The target is Probable N-acetyltransferase 14 from Archaea, possibly a single domain of it.

Target sequence: MKINQIIFRPFRPEDVEDVLKIASSRFKEKYSSSLILQIYKYFPEGFLVAELEGEIVGYITAVPHYPTSLRVLMVAVKREHEGRGIGSQLMGRIETLAYMKGYSSVKLEVRQDNIRAIGFYRSRGYRTVGMIEHYYSDGSDAFIMEKPLNF

Starting minibinder sequence: MEEILRQIKEAFYRLIDEPVDYSGGELFIVFLFAFDEVLGRNPDVVVTDELFARFFREILEFYKELKRAQ

Predicted starting complex, target first:
Amino acid sequence: MKINQIIFRPFRPEDVEDVLKIASSRFKEKYSSSLILQIYKYFPEGFLVAELEGEIVGYITAVPHYPTSLRVLMVAVKREHEGRGIGSQLMGRIETLAYMKGYSSVKLEVRQDNIRAIGFYRSRGYRTVGMIEHYYSDGSDAFIMEKPLNF
Amino acid sequence: MEEILRQIKEAFYRLIDEPVDYSGGELFIVFLFAFDEVLGRNPDVVVTDELFARFFREILEFYKELKRAQ
């Protein structure tokens, strides 16, 4: 039995409810369906889902960030599917997109206290380049992390 | 830079969907859209990560004022 082919594909508007379920389970901040659809309309090629046997099990969103960066807004994987490299593959596809489109780097924000996520991004070649104080609604700071891309 | 911030506030105000009560994460995303729009039409302007973060803090204060006026 062929049992574990994860398909990475563009987001489609009919995926919005599945994406919101993952977002609500993984993030403290709440996101509306209208905002998710606005992200899609703004930069559709930066919005990918991971699908396993018809189920959305993860997603990534990224948008242009002037002047020459692509910024990852969200990356999330269902808890029961962690440890399978899904997050790494989503990030890798966005990094490849950024390279192919001529962006000079990929940027993101991460909670200062999220040691696991910071370690994950460092292992992918991201480094802390700044901080935004009181970025999150609970008053937490955000590190700005950046991965330079070679041409 | 005060002119660039004024333009970002204008774009941000146009992009928010009143009376929706945005989360901090949603406000950041709407700010990013406003920022990209304004900086895209001002190609000679250079914005450091520090100034970017300061612009976002100004947008948070602006949003608080908008909510208080309702």
């Amino acid at each position: 039995m062929k049992i574990n082919q994860i398909i990475f594909r563009p987001f489609r508007p009919e995926d919005v409810e599945d994406v919101l379920k993952i977002a609500s389970s993984r993030f403290k901040e709440k996101y509306s369906s209208s905002l998710i659809l606005q992200i899609y309309k703004y930069f559709p090629e930066g919005f990918l889902v991971a699908e396993l046997e018809g189920e959305i099990v993860g997603y990534i969103t990224a948008v242009p960030h002037y002047p020459t960066s692509l910024r990852v807004l969200m990356v999330a994987v269902k808890r029961e599917h962690e440890g399978r490299g899904i997050g790494s593959q989503l990030m890798g596809r966005i990094e490849t997109l950024a390279y192919m489109k001529g962006y000079s780097s990929v940027k993101l924000e991460v909670r200062q206290d999220n040691i696991r996520a910071i370690g994950f991004y460092r292992s992918r070649g991201y480094r802390t380049v700044g901080m935004i104080e009181h970025y999150y609604s609970d008053g937490s700071d955000a590190f700005i992390m950046e991965k330079p891309l070679n041409f | 830079m005060e002119e660039i911030l004024r333009q970002i506030k204008e774009a941000f105000y146009r992009l928010i969907d009143e009376p929706v009560d945005y989360s901090g994460g949603e406000l950041f995303i709407v700010f990013l859209f406003a920022f990209d729009e304004v900086l895209g039409r001002n190609p000679d302007v250079v914005v450091t990560d520090e100034l970017f973060a300061r612009f976002f803090r100004e947008i948070l204060e602006f949003y608080k004022e908008l909510k208080r006026a309702q």

All structures and binding outcomes described here come from computation, not from measurement.

## Step 1: Phe33Ile and Arg57Glu

Changing the binder with Phe33Ile and Arg57Glu leaves predicted binding about level with the starting design, our first reference. Phe33 lies against Gln38, Ile39 and Tyr42 on a target helix, while the smaller isoleucine keeps only Tyr42. Arg57 merely grazes target Glu133, and Glu57 has no steady partner. The lost contacts carry no evident cost, but neither change is kept.

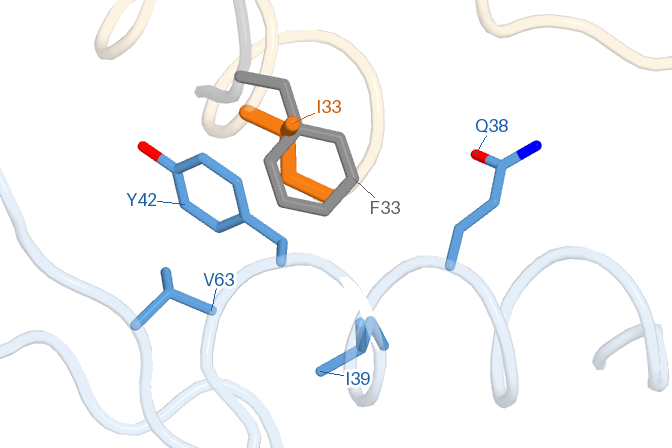
Phe33Ile beside target Gln38, Ile39 and Tyr42, with the old side chain gray, the new one orange and target residues blue. In every panel, a dashed line is a polar contact in that particular model; the discussion ignores those that don't recur across predictions.

## Step 2: Phe56Trp

With Phe56Trp, the modelled interface is neither better nor worse. Phe56, on the binder's third helix, rests against target Tyr135. The larger tryptophan only brushes that residue and nearby Ile132 and His134, so the extra ring surface seems to find no snug fit. Phenylalanine stays.

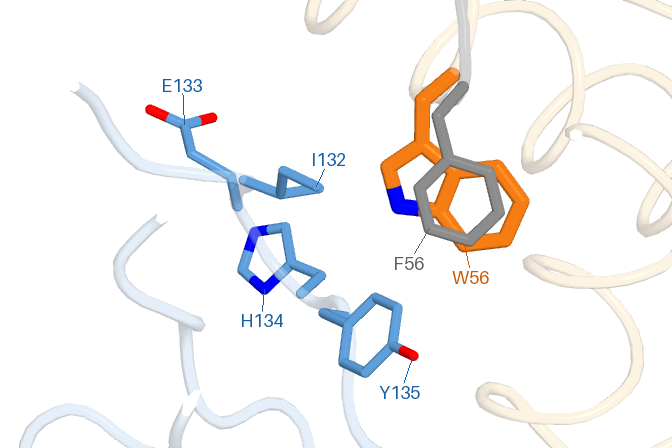
Phe56Trp with target Ile132, His134 and Tyr135.

## Step 3: Ser23Lys and Gly40Tyr

The pair Ser23Lys and Gly40Tyr is disfavored by the calculation. In the reference, the binder's loop residue Ser23 hydrogen-bonds to the backbone of target Lys30, and Gly40 sits at the fringe of target Tyr66. Both replacements add bulk, but the variant cannot be placed reliably on the target, so the cause remains open.

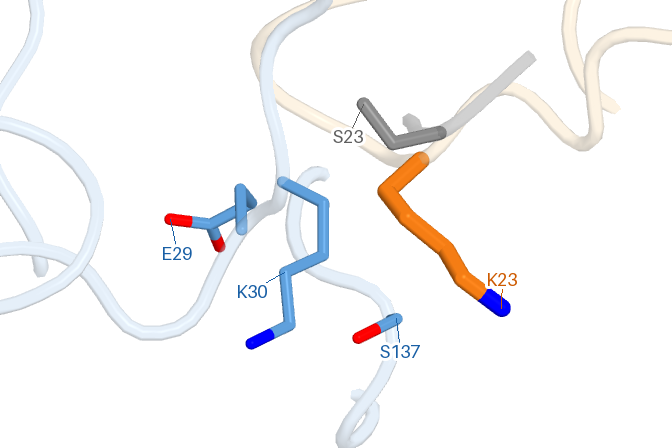
Ser23Lys near target Glu29, Lys30 and Ser137.

## Step 4: Glu26Leu

Glu26Leu makes little difference to the predicted stability of the complex. Leucine preserves contact with target Tyr31 and Leu35 but cannot reproduce the glutamate's hydrogen bonds to target Ser32. The binder shifts, and its Ser23 trades the backbone of target Lys30 for that of Ser137, which may offset the loss. The reference is unchanged.

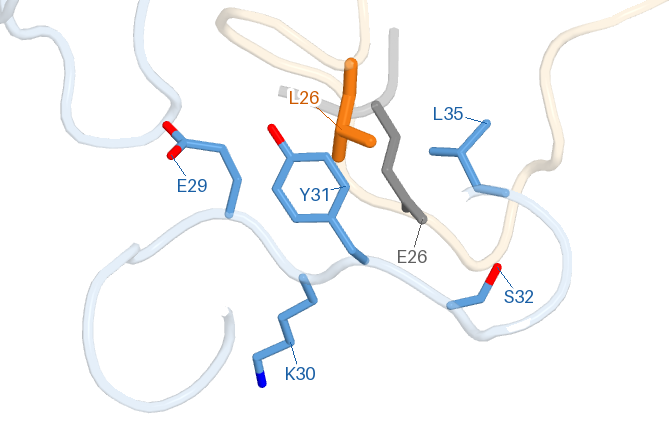
Glu26Leu among target Tyr31, Ser32 and Leu35.

## Step 5: Ile29Arg and Phe56Met

Together, Ile29Arg and Phe56Met are predicted to destabilize the complex severely, and no dependable binding arrangement emerges. Ile29 normally occupies a hydrophobic patch formed by target Tyr31, Leu35, Ile39 and Leu73. Burying a charge there is a likely problem, although removing the aromatic ring beside target Tyr135 could also contribute.

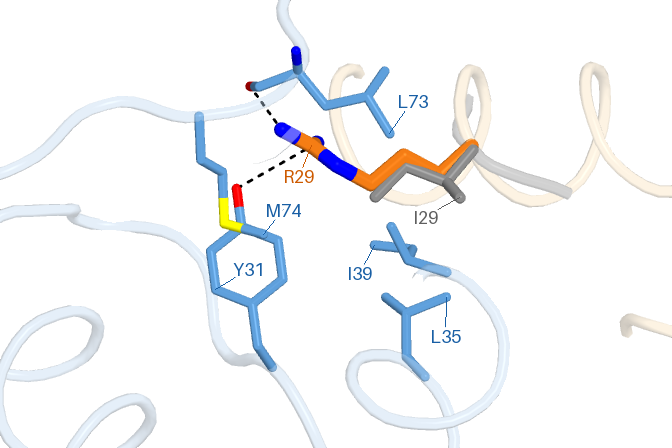
Ile29Arg with target Tyr31, Leu35, Ile39 and Leu73.

## Step 6: Leu39Phe and Asp49Leu

The variant carrying Leu39Phe and Asp49Leu is expected to be a weaker binder. In the reference, Leu39 leans on target Tyr66 and Asp49 forms a salt bridge with target Lys107. Leucine cannot supply that charge pairing, but the variant's position is too uncertain to show what either new side chain does.

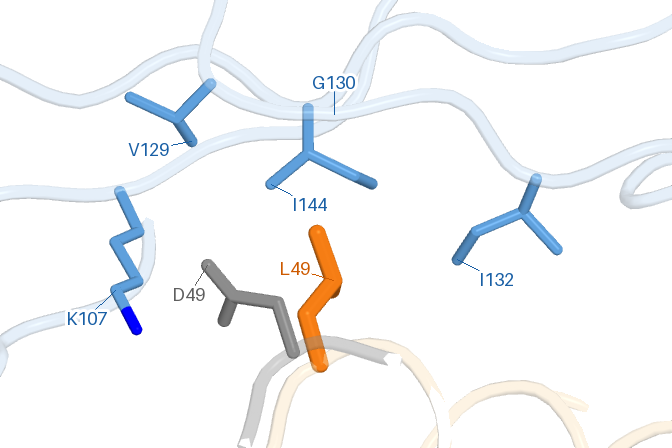
Asp49Leu near target Lys107, Val129, Ile132 and Ile144.

## Step 7: Asp36Asn

Asp36Asn is predicted to stabilize the complex greatly, and this design becomes the reference. Asp36, on the binder's second helix, hydrogen-bonds to target Tyr42. Asparagine keeps that bond and adds others to the backbone of target Pro64 and Tyr66.

The likely reason is that an amide can donate hydrogen bonds as well as accept them, whereas a charged carboxylate only accepts. Nearby, binder Leu32 and Phe33 gain contact with target Val63, and Leu32 also meets target His65.

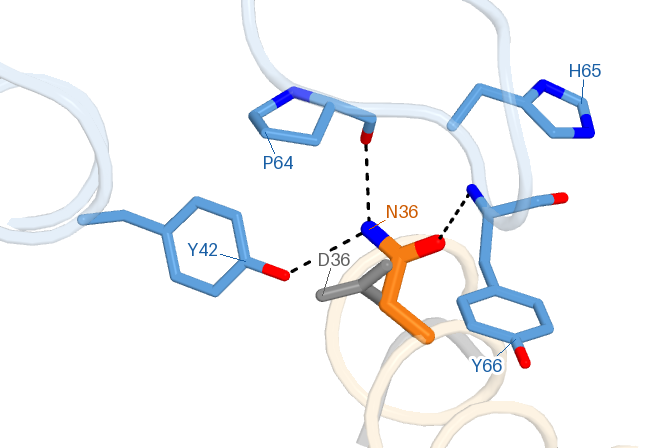
Asp36Asn with target Tyr42, Pro64, His65 and Tyr66.

## Step 8: Phe35Val and Leu39Phe

When Phe35Val is combined with Leu39Phe, the modelled interface deteriorates sharply. Phe35 only skims target His65 and Tyr66, and valine makes no lasting contact. Phe39 stays against target Tyr66 and adds a hydrogen bond to it through its own backbone. These modest differences do not explain so large a setback.

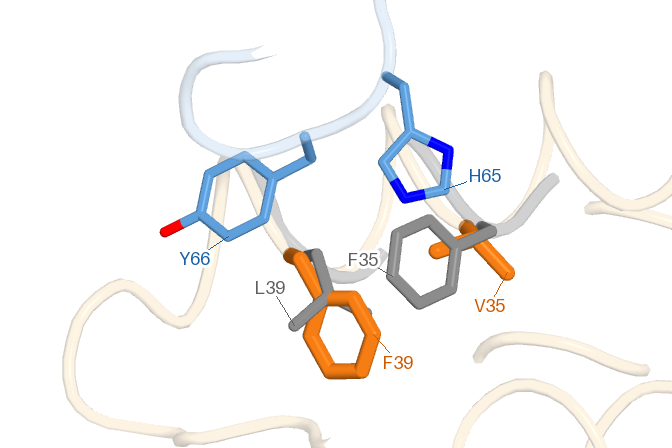
Leu39Phe and Phe35Val beside target His65 and Tyr66.

## Step 9: Leu32Lys and Arg57Asn

Leu32Lys with Arg57Asn is strongly disfavored by the calculation. Leu32 covers Val63, His65 and Arg71 on the target's strands. Lysine gives up Val63 and His65 and reaches target Leu73 and Glu109, forming a salt bridge with the latter. It also brings its positive charge close to Arg71, which may outweigh that gain. Asn57 remains peripheral, though its share cannot be separated.

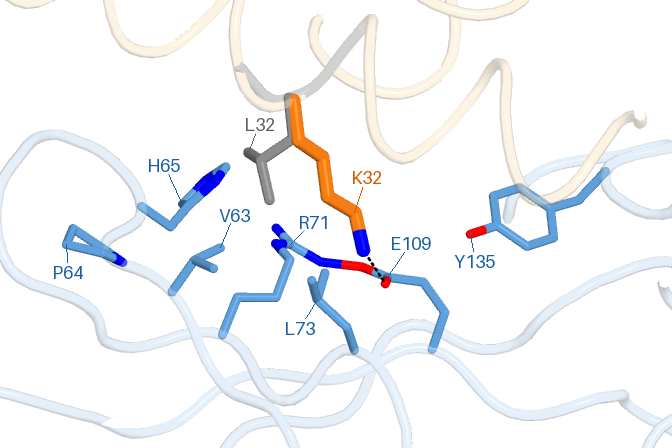
Leu32Lys among target Val63, His65, Arg71 and Glu109.

## Step 10: Asn36Tyr and Phe52Val

Introducing Asn36Tyr and Phe52Val is expected to give a much weaker binder, with no trustworthy model of the complex. Tyrosine removes the amide that links target Tyr42 and the backbone of Pro64 and Tyr66. Valine removes the ring that lies against target His65 and Arg71. Either loss could matter.

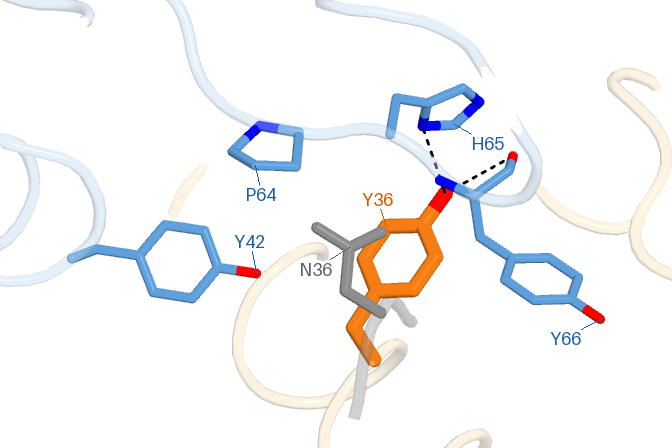
Asn36Tyr near target Tyr42, Pro64 and Tyr66.

## Step 11: Val30Tyr and Gly40Arg

With Val30Tyr and Gly40Arg, the modelled interface improves, and both changes enter the reference. Val30 scarcely reaches target Leu35, whereas tyrosine lies against Leu35 and Gln38 and hydrogen-bonds to the latter. Arg40 settles against target Tyr66, which glycine only grazed, and binder Asn36 gains packing there too. Both longer side chains appear to use vacant surface, so neither gets sole credit.

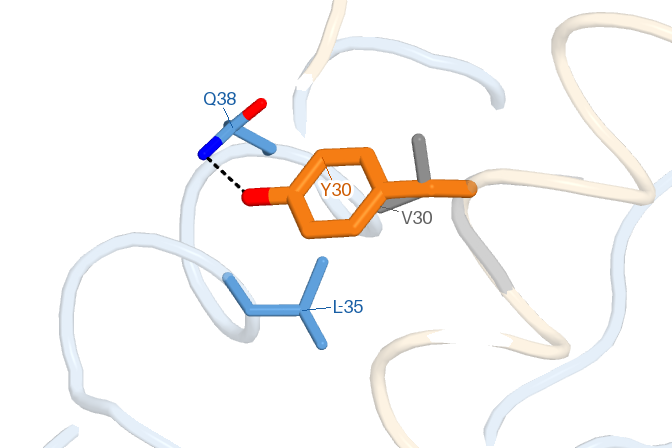
Val30Tyr beside target Leu35 and Gln38.

## Step 12: Glu26Tyr and Leu32Phe

Glu26Tyr plus Leu32Phe is predicted to destabilize the complex substantially. Glu26 contacts target Lys30, Tyr31 and Leu35 and bonds to the backbone of Ser32, while tyrosine retains only Leu35. Binder Ser23 and Gly24 lose hydrogen bonds as well. Phe32 keeps the leucine's partners and adds target Pro64, but touching more residues need not mean fitting better.

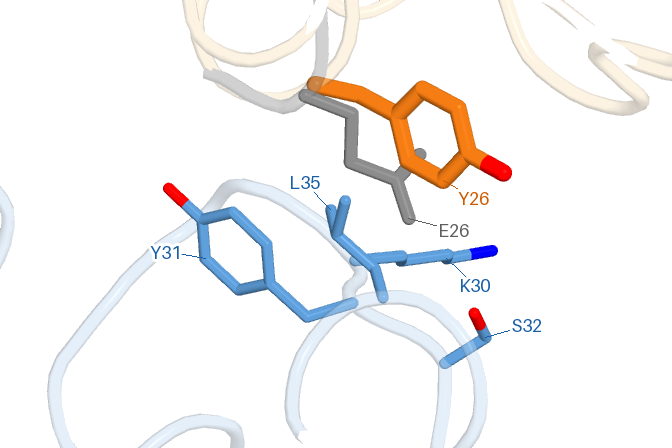
Glu26Tyr with target Lys30, Tyr31, Ser32 and Leu35.

## Step 13: Glu26Leu

Applied to the current reference, Glu26Leu is disfavored by the calculation. Leucine touches target Glu29 and Tyr31 but lets go of Lys30, Ser32 and Leu35. Binder Ser23 and Gly24 lose hydrogen bonds, and a new backbone bond from binder Gly25 to target Tyr135 apparently does not compensate. The same change is neutral in step 4, so its effect depends on the surrounding design.

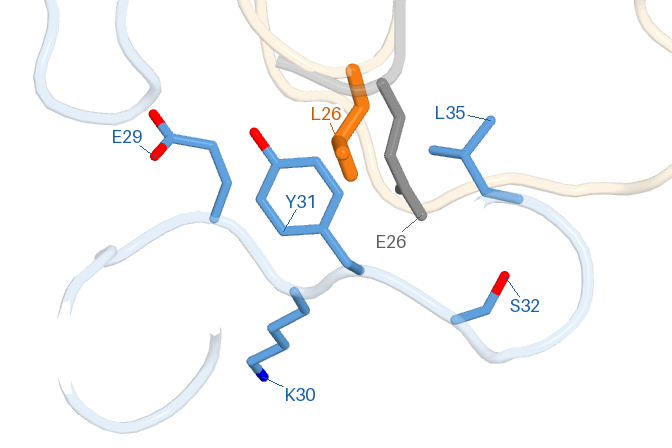
Glu26Leu near target Glu29, Lys30, Tyr31, Ser32 and Leu35.

## Step 14: Tyr30Phe and Leu32Phe

After Tyr30Phe and Leu32Phe, the modelled interface deteriorates markedly. Without its hydroxyl, residue 30 keeps target Leu35 but loses both packing and hydrogen bonding with Gln38. Phe32 again adds target Pro64, while binder Asn36 no longer rests against target Tyr66. Both variants containing Leu32Phe fare badly, which suggests crowding, but neither isolates that change.

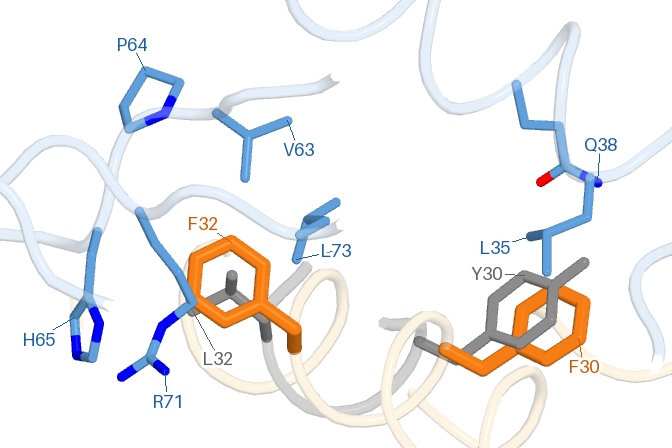
Leu32Phe and Tyr30Phe with target Leu35, Gln38, Val63, Pro64, His65 and Arg71.

## Step 15: Glu26Tyr and Asp49Thr

The design with Glu26Tyr and Asp49Thr is expected to be a weaker binder. Here Tyr26 keeps the glutamate's packing partners and bonds to the side chain of target Ser32, yet binder Ser23 and Gly24 again lose hydrogen bonds. Thr49 touches target Val129 and Ile144 and avoids the aspartate's like-charge encounter with target Glu146, but forfeits the salt bridge to Lys107. Either site could be responsible.

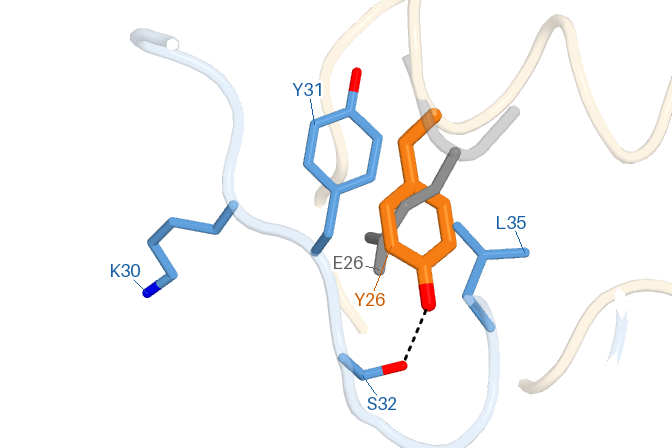
Glu26Tyr beside target Lys30, Tyr31, Ser32 and Leu35.

## Step 16: Gly24Gln and Asn36Tyr

Gly24Gln and Asn36Tyr are jointly predicted to destabilize the complex a great deal. Gln24 bonds to the backbone of target His134 and Tyr135, but the glycine's backbone bonds to target Glu29 and Ser137 disappear. Tyr36 lies against target Tyr42, Pro64 and Tyr66 without any of the asparagine's hydrogen bonds. As in step 10, a ring seems a poor substitute for that amide, though the accompanying change may share the blame.

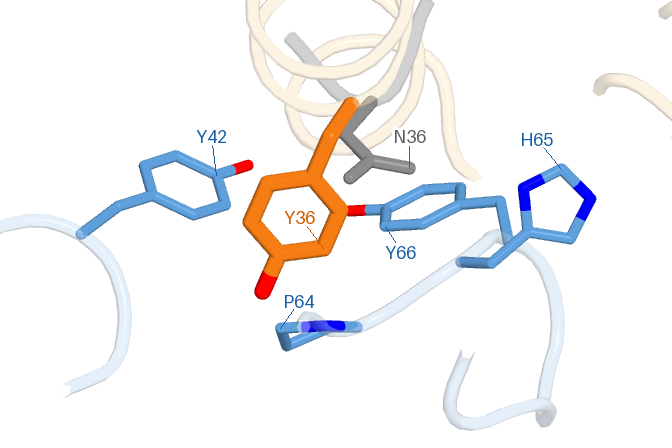
Asn36Tyr among target Tyr42, Pro64, His65 and Tyr66.

## Step 17: Gly24Asn and Ile29Val

Gly24Asn with Ile29Val is expected to make a stronger binder, and both join the reference. Asn24 preserves the glycine's backbone bonds to target Glu29 and Ser137. It also bonds to the backbone of target His134, Tyr135 and Tyr136 and nestles against Tyr136 and Ser137.

Val29 gives up target Tyr31 but still covers Leu35, Ile39 and Leu73. The added hydrogen bonds are a plausible source of the gain, although neither change is tested alone.

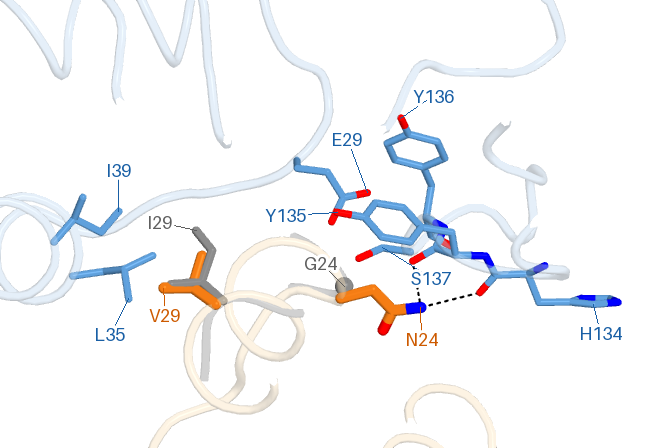
Gly24Asn and Ile29Val with target Glu29, Leu35, Ile39 and His134 through Ser137.

## Step 18: Ser23Arg and Asn36His

The combination of Ser23Arg and Asn36His is heavily disfavored by the calculation. Arg23 touches target Glu29 but lacks the serine's hydrogen bonds to it and to the Lys30 backbone. His36 retains the bond to the backbone of target Tyr66 while losing those to Tyr42 and Pro64. Binder Asn24 and Glu26 also shed hydrogen bonds, so both polar regions appear disturbed.

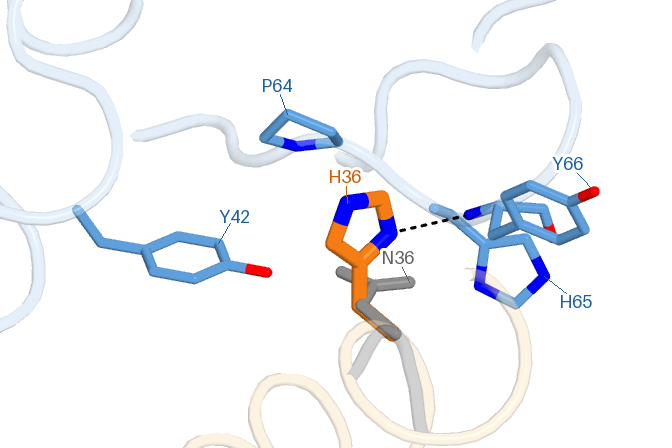
Asn36His beside target Tyr42, Pro64 and Tyr66.

## Step 19: Arg57Phe

Arg57Phe leaves the modelled interface essentially unchanged and is not carried forward. Arginine makes only glancing contact with target Glu133, and phenylalanine finds no consistent partner. This fits a position at the edge of the binding site.

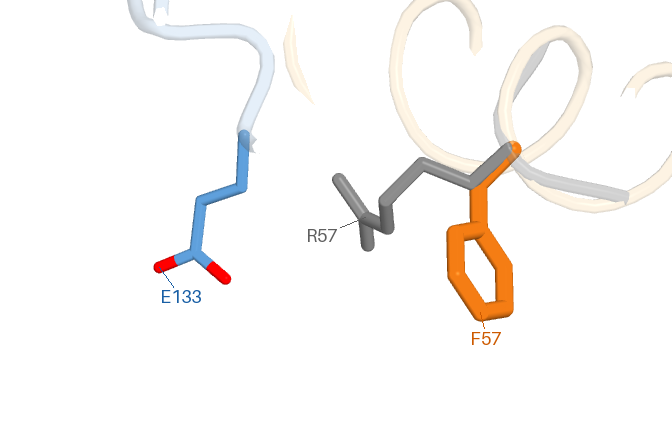
Arg57Phe near target Glu133.

## What this target wants from a binder

The best design overall comes from step 17. It carries Gly24Asn, Ile29Val, Val30Tyr, Asp36Asn and Gly40Arg, has a confidently modelled interface, and is expected to be a much stronger binder than the start.

Final sequence: MEEILRQIKEAFYRLIDEPVDYSNGELFVYFLFAFNEVLRRNPDVVVTDELFARFFREILEFYKELKRAQ

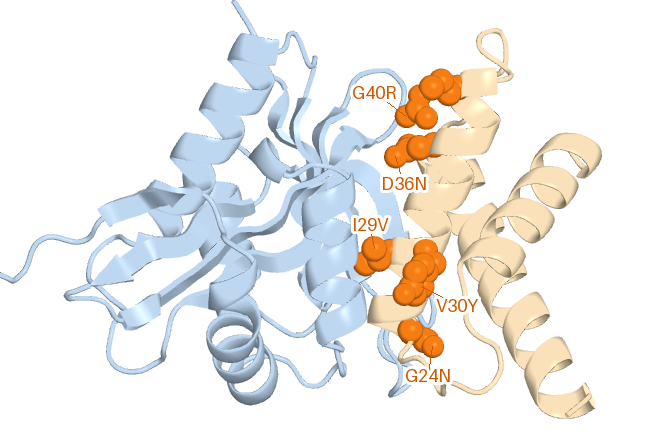
The final complex, with the target pale blue, the binder pale orange and side chains that differ from the start as orange spheres.

The predictions favor a hydrophobic face on the binder's second helix, flanked by polar side chains that bond to the target's backbone. The clearest preference is asparagine at binder position 36, which far outperforms aspartate in a direct comparison. At the other end, the favored arrangement has Ser23, Asn24 and Glu26 holding the target loops around Lys30 and Tyr135.

Between these anchors, the calculations favor moderately sized aliphatic residues at binder positions 29 and 32, alongside Phe28 and Phe33, and a tyrosine at 30 that can bond to target Gln38. Binder Leu39 and Arg40 cover target Tyr66. The third helix contributes the rings of Phe52 and Phe56 and a salt bridge from Asp49, while position 57 seems to matter little.

Disfavored designs include those with a positive charge at 29 or 32, a ring at 26, 32, 36 or 39, a long basic residue at 23, valine at 35 or 52, or no acid at 49. These warnings come from paired changes, so they are less certain than the predicted preference for Asn36.